The target is a substrate-binding domain-containing protein from Ruminococcus, possibly just one domain of it.

Target sequence: MKARVLGMTMAGVVMAGMLSACGTESAAGNEEVSGVIGYLCYDMDQDTEAFADELSAEADSLGYGCRIINLAGNDRKLVSECIGMLNENVDVLVVTPDKSVDAQPVAEAAHDNDVSVVLNGFGSSAVDYDRLVSTTGYAGGKAAAESAVELMTGGN

The starting design was an 87-residue helical minibinder: DLEEEAEEFFDRFDRLFQKRLEAVKRALRSGDSEDGKPKADKEIRKLIRLYKLGSRFFEDEDLGEAMSARVRRARERNQEILKELLQ

In silico complex, binder last:
Amino acid sequence: MKARVLGMTMAGVVMAGMLSACGTESAAGNEEVSGVIGYLCYDMDQDTEAFADELSAEADSLGYGCRIINLAGNDRKLVSECIGMLNENVDVLVVTPDKSVDAQPVAEAAHDNDVSVVLNGFGSSAVDYDRLVSTTGYAGGKAAAESAVELMTGGN
Amino acid sequence: DLEEEAEEFFDRFDRLFQKRLEAVKRALRSGDSEDGKPKADKEIRKLIRLYKLGSRFFEDEDLGEAMSARVRRARERNQEILKELLQ
Repeated sequence: MKARVLGMTMAGVVMAGMLSACGTESAAGNEEVSGVIGYLCYDMDQDTEAFADELSAEADSLGYGCRIINLAGNDRKLVSECIGMLNENVDVLVVTPDKSVDAQPVAEAAHDNDVSVVLNGFGSSAVDYDRLVSTTGYAGGKAAAESAVELMTGGN
Repeated sequence: DLEEEAEEFFDRFDRLFQKRLEAVKRALRSGDSEDGKPKADKEIRKLIRLYKLGSRFFEDEDLGEAMSARVRRARERNQEILKELLQ
């Protein structure tokens, strides 16, 4: 086991995280942010792009890093990218799944790693989320950032 | 390439699996309890859930067939670890 080299360092997770990073990473440096929000979006469209843009901007204004991954409609990648973010110690996951029930494996894995979950979508009793954001676009992104920070700070 | 996708997924999974396995080992060494039960029991259940989650990825027939001998052996070793922890 000790001699094996894991190939995850080049996985492109760092590259995908760069989508939100130009302003956030320079302002947020890994050691200088209060926490990191991960966002997993099943497929980017006009509404979810606005959501992601405002989530990142609001997180930055509050002193938090934000990492965004577009799954590009590949449902196999939802779990894989979730695992990647948990390896990188994100503090909260925001998820816009294809269907709300698809977020349950993500919520379970996140909670097993002490990471809170914000679901963007329709509420579902089958999903163990910590916060629900049922709007999209800029308003949804702002609400998701505020919810994520509240979860990381205990509402303080 | 399906083989590359399977290799990349497994490497991400195994990194997290090893992290959770270390949490199990620490809980066993410390002997800490939560709610009157060993904390290691909770950590073992988390490790089992993680293993099941990773196994779902390879339930896809094409990805299961694309799995390299290296990944297959490593998944078998992880399964053996879980069996020993449950005994």

The site was mostly helical. Target V79, I83 and L86 formed a hydrophobic strip, with R76 at one end, polar S80, E81, N87 and N89 along the way, and E108, D112 and N113 on a neighbouring helix. The binder faced it with helices 1 and 2. Nothing was measured in a lab: all structures and outcomes here were computed.

## Mutant 1: R12Q

Think of R12Q as a neutral edit for predicted binding. On helix 1, R12 had hydrogen-bonded to target S80 and formed a salt bridge with E81. Glutamine lost those, kept the backbone hydrogen bond to target N87 and added another bond there, which may have compensated. The starting design remained the current lead.

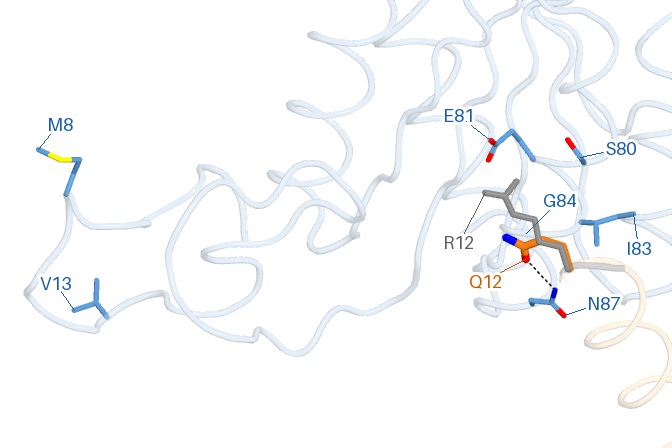
R12Q near target S80, E81 and N87, with the old side chain gray, the new one orange and target residues blue. Dashes in these pictures mark polar contacts in a single prediction; the text goes by what most predictions agree on, which may be fewer bonds.

## Mutant 2: R77Y

R77Y likely left predicted complex formation unaffected. The pose shifted, but neither side chain at this helix 3 position made steady contact with the target. The edit was dropped.

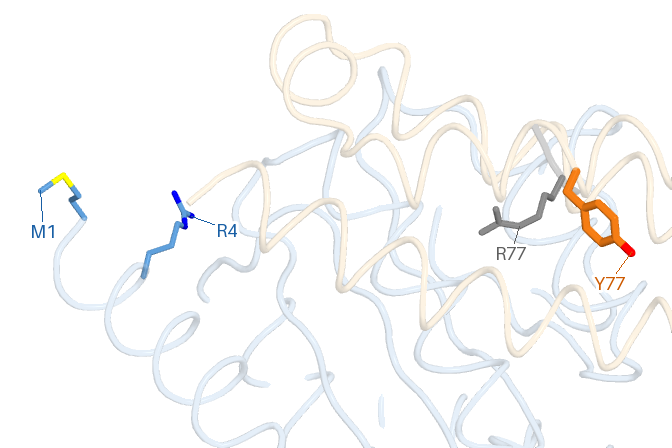
Binder edit R77Y, with target M1 and R4.

## Mutant 3: F9L, R49H, F57W, L63D

One would expect this variant to bind far more weakly than the current lead. F9 had rested against target S80 and I83, R49 had paired with target D112, and F57 and L63 had touched target R76. The mutant could not be placed reliably, so no single edit could be blamed.

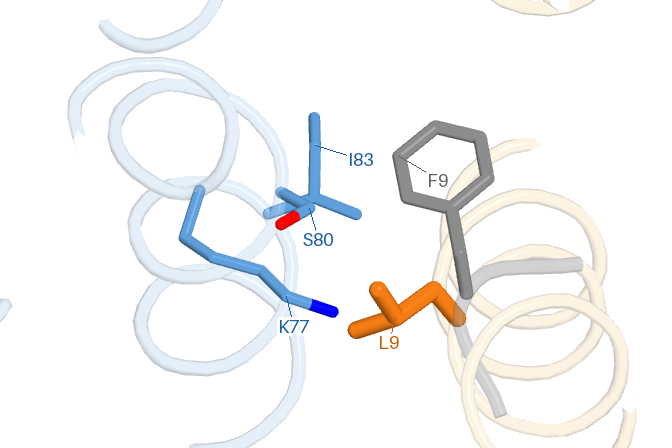
F9L beside target K77, S80 and I83.

## Mutant 4: K19H, L53Y, F57K, R77I

Once these edits were made, the predicted interaction was severely undermined. K19 had hydrogen-bonded to target N89, and L53 had covered target V79 and I83. Lysine at binder position 57 may have repelled target R76, but there was no trustworthy pose to check.

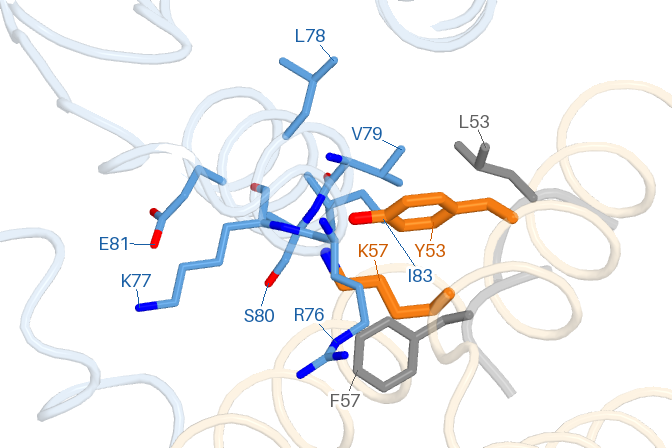
L53Y and F57K overlaid on the earlier pose, near target R76, V79 and I83.

## Mutant 5: E5G, D11T

All told, the E5G, D11T variant was predicted to bind more weakly. Glycine removed E5's salt bridge to target R76, although binder D62 picked one up, and position 11 had no steady contact either way. The lost bridge and glycine's poor helix propensity were plausible causes, but neither edit was tested alone.

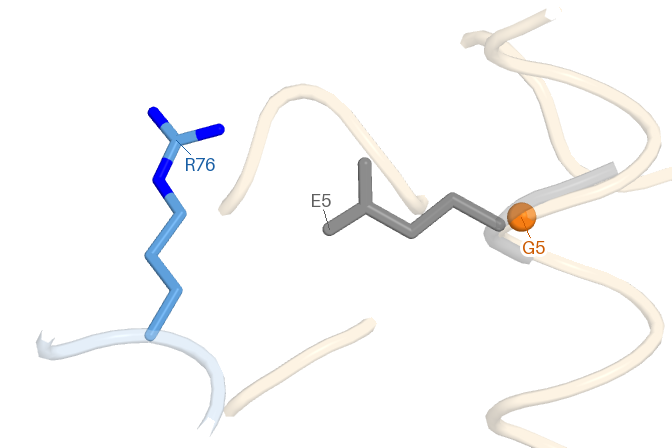
E5G beside target R76.

## Mutant 6: D11R, R20M

Think of D11R with R20M as an upgrade to predicted binding, and the pair entered the current lead. On helix 1, position 11 still made no steady contact, while methionine traded R20's hydrogen bond to target N113 for a light brush with D112 and N113.

Elsewhere, R12 settled against target S80 and G84, K19 bonded to the target L86 backbone, and D60 lost its bridge to target R76. Helix 1 may have seated better, though the credit could not be divided.

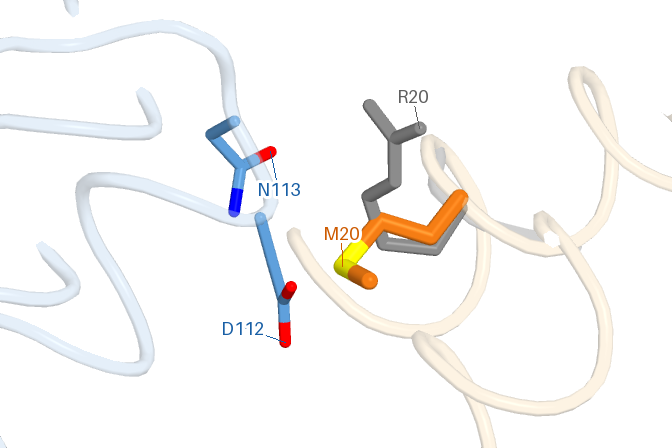
R20M beside target D112 and N113.

## Mutant 7: R12N, L16F

R12N with L16F likely disfavored complex formation, by a large predicted margin. Asparagine kept the hydrogen bonds to target S80 but lost the E81 salt bridge and the packing against S80 and G84. F16 retained leucine's contacts with target I83 and L86 and spread onto N87 and N113.

Binder E5 gained a bond to target N74, and R49 left target E108. Since R12Q had given up the same bridge harmlessly, I suspect asparagine's short reach or phenylalanine's bulk.

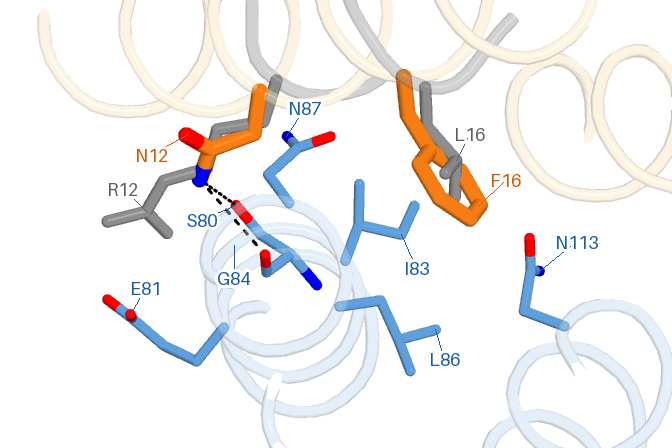
R12N and L16F among target S80, E81, I83, L86, N87 and N113.

## Mutant 8: E5T, R12I, K46L, R49N

One would expect much weaker binding from this variant than from the current lead. The edits removed the binder's salt-bridge partners for target R76, E81 and D112, along with K46, which had bonded to the target D112 backbone. Lost charge pairing was a reasonable guess, as no dependable pose emerged.

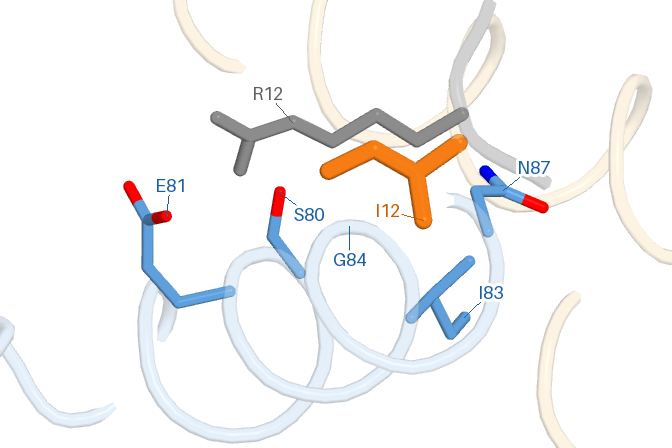
R12I overlaid on the earlier pose, near target S80, E81 and G84.

## Mutant 9: L2E, E5Y, F9L, R15T

With these helix 1 edits made, the modelled interaction was badly weakened. E5 and R15 had formed salt bridges with target R76 and E88, F9 had covered target S80 and I83, and L2 had only grazed target R76. The new placement was too uncertain to show which change mattered.

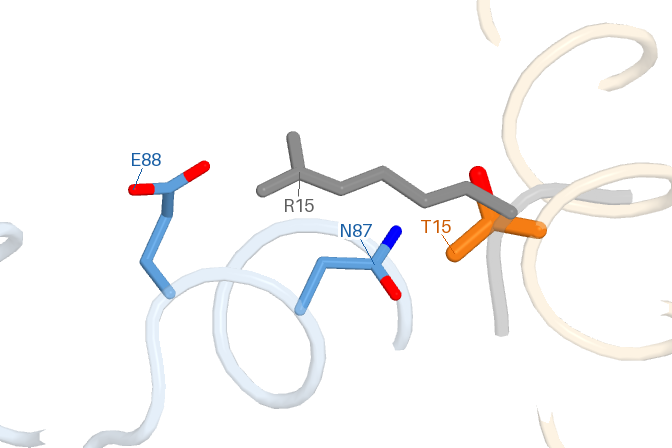
R15T overlaid on the earlier pose, near target N87 and E88.

## Mutant 10: E5D, R12L, K19L, K46Y

All told, this variant bound far more weakly in the prediction, with no convincing pose. Leucine side chains could not supply the hydrogen bonds that R12 and K19 had made around target S80, L86 and N89. The shorter acid facing target R76, or tyrosine facing target D112, may also have hurt.

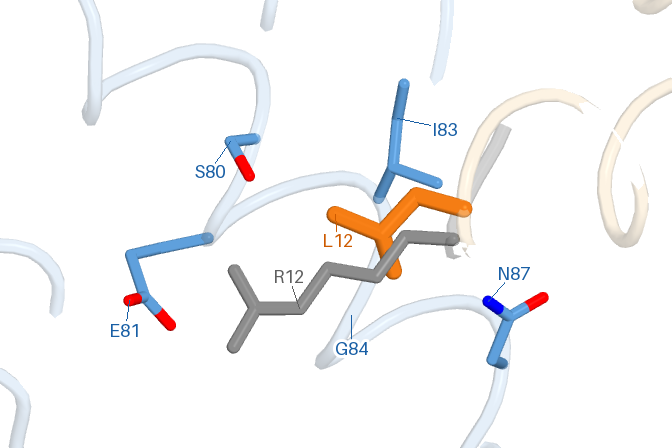
R12L overlaid on the earlier pose, near target S80, E81 and N87.

## Mutant 11: E5L, L16H, K19M, L53W

Think of this set as a major downgrade to predicted binding. It removed the polar partners of target R76 and N89, put a polar ring where L16 had met target I83 and L86, and enlarged the residue over target V79. Without a reliable pose, all remained suspects.

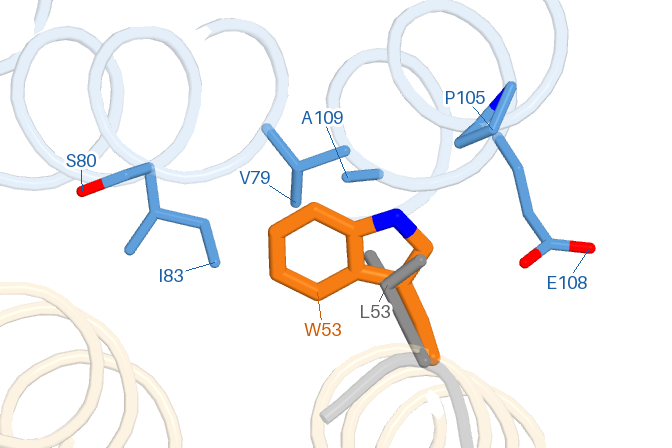
L53W overlaid on the earlier pose, near target V79, I83, P105 and A109.

## Mutant 12: L53Y

L53Y alone was predicted to strongly disfavor complex formation. On helix 2, L53 had sat against target V79, whereas the tyrosine variant found no credible placement. That suggested little room for a larger, partly polar ring, and it could also account for mutants 4 and 11.

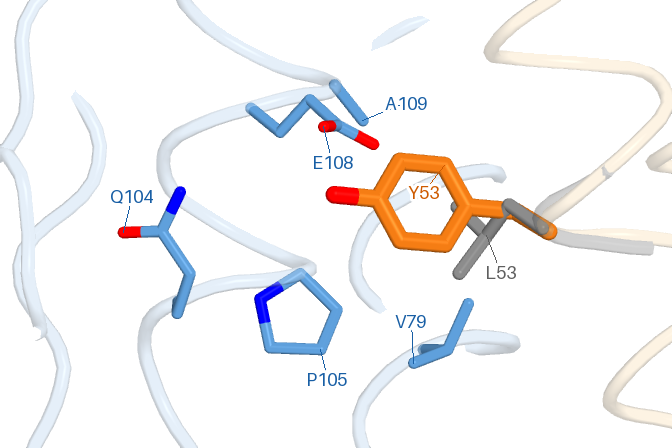
L53Y overlaid on the earlier pose, near target V79, P105 and E108.

## Mutant 13: E61L

One would expect the E61L variant to bind more tightly than the current lead, which it replaced. This loop position went from no steady contact to skimming target R76. Meanwhile, E5 gained a hydrogen bond to target N74, and L63 came off target R76. Leucine may have suited the arginine's aliphatic stem, but so faint a contact did not fully explain the gain.

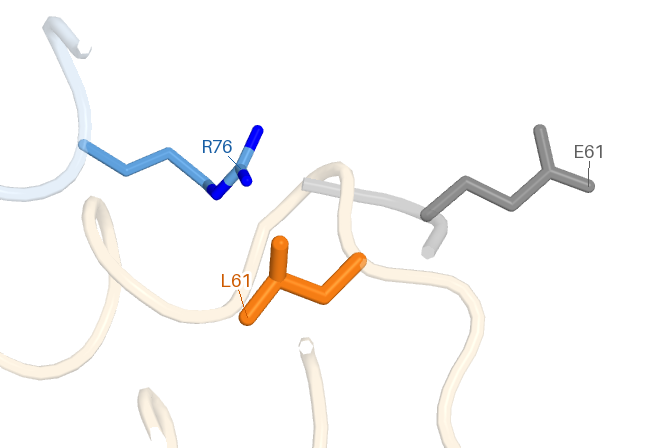
E61L beside target R76.

## Mutant 14: E5Q, E8S, K46S, F57E

Once these edits were in, the computed interaction was greatly undermined. E5 had engaged target N74 and R76, E8 had brushed target S80, and K46 and F57 had leaned on target D112 and R76, respectively. Losing both a salt bridge and aromatic packing at that arginine may have been costly, though the pose was unresolved.

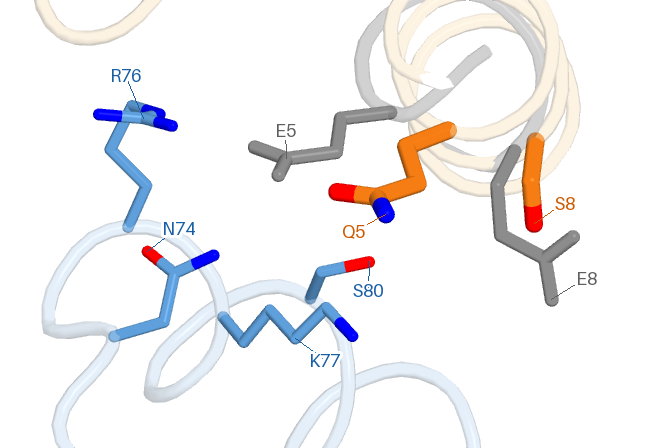
E5Q and E8S overlaid on the earlier pose, near target N74, R76, K77 and S80.

## Mutant 15: L2D, F10L, R15I, A23R

All told, this variant was predicted to bind more strongly, and it became the current lead. D2 replaced leucine's packing against target R76 with a salt bridge. R23 hydrogen-bonded to target N113 and the D112 backbone, where alanine had made no steady contact. I15 stayed against target N87 but lost the E88 bridge, and position 10 remained off the interface.

The pose shifted, bringing M20 onto target N113 and L61 onto target R76. New polar anchors at both ends of helix 1 probably helped, although no edit was isolated.

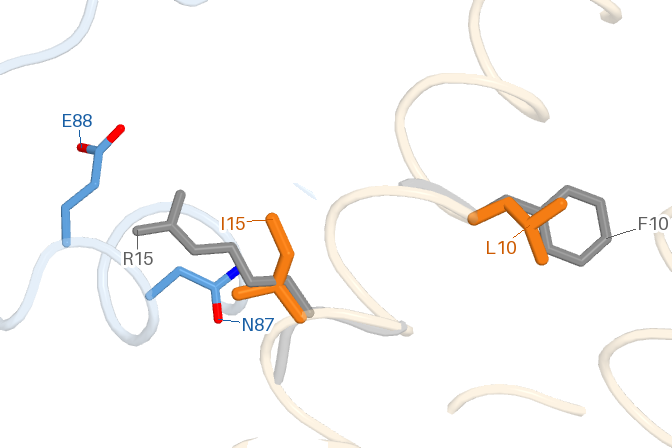
R15I and F10L, with target N87 and E88.

## Mutant 16: D32N

Think of D32N as neutral for modelled binding. This loop position had no steady target contact with or without its charge, and the edit was not kept.

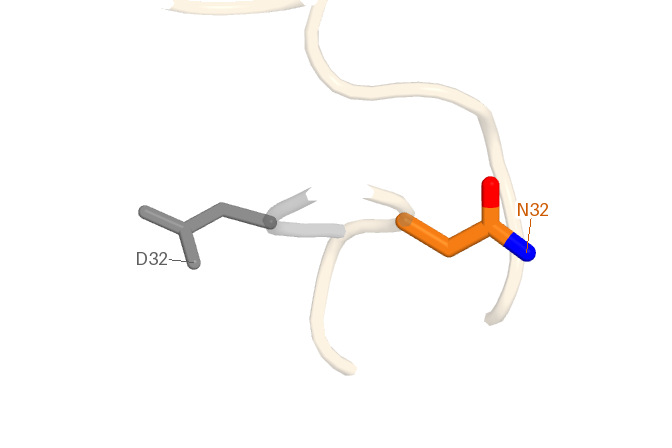
D32N with the old binder laid onto the new pose and no target residue close enough to draw.

## Mutant 17: F9L, L50F

F9L with L50F likely disfavored complex formation, going by the prediction. L9 still touched target S80 but lost I83. On helix 2, position 50 went from grazing target I83 to contacting I83, A109 and D112.

The pose shifted and helix 1 gained contacts, but binder R12, R49 and L53 lost packing against target E81, E108 and V79, respectively. The new ring apparently did not make up for those losses, and the pair was dropped.

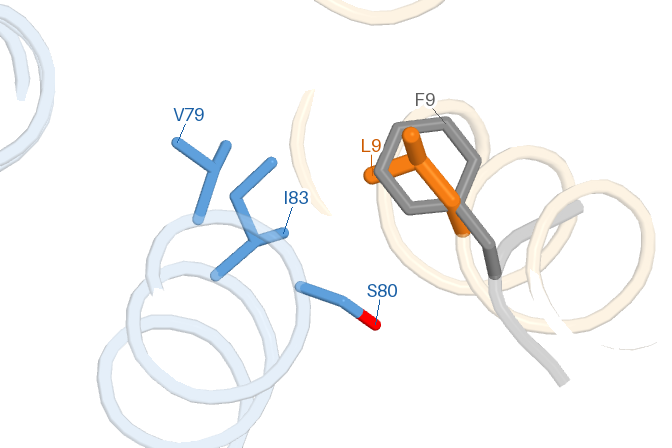
F9L beside target V79, S80 and I83.

## What the predictions favored

The best design was mutant 15, carrying L2D, F10L, D11R, R15I, R20M, A23R and E61L. It was predicted to bind far better than the start, with a confidently modelled interface.

Final sequence: DDEEEAEEFLRRFDILFQKMLERVKRALRSGDSEDGKPKADKEIRKLIRLYKLGSRFFEDLDLGEAMSARVRRARERNQEILKELLQ

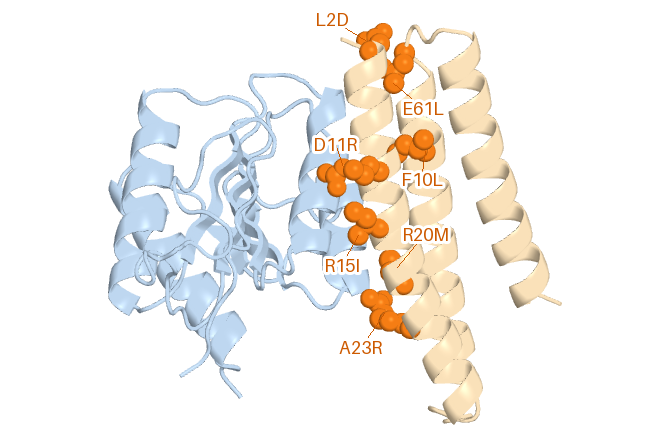
The final complex, with the target pale blue, the binder pale orange and side chains that differ from the start as orange spheres.

The predictions favored a hydrophobic centre, with binder F9, L16 and L53 over target V79, I83 and L86. Around target R76, they favored acids at binder positions 2 and 5 and nonpolar packing from F57 and L61. At the other edge, basic R23, K46 and R49, together with M20, met target E108, D112 and N113.

Long hydrogen-bond donors suited binder position 12, near target S80 and N87, and position 19, near target L86 and N89. Glutamine did about as well as arginine at 12, and isoleucine was accommodated at 15.

The clearest thing to avoid was tyrosine at binder position 53. Leucine at 9, rings at 16 and replacements for E5 appeared only in mutants predicted to bind worse, but always alongside other edits, so those warnings were less certain.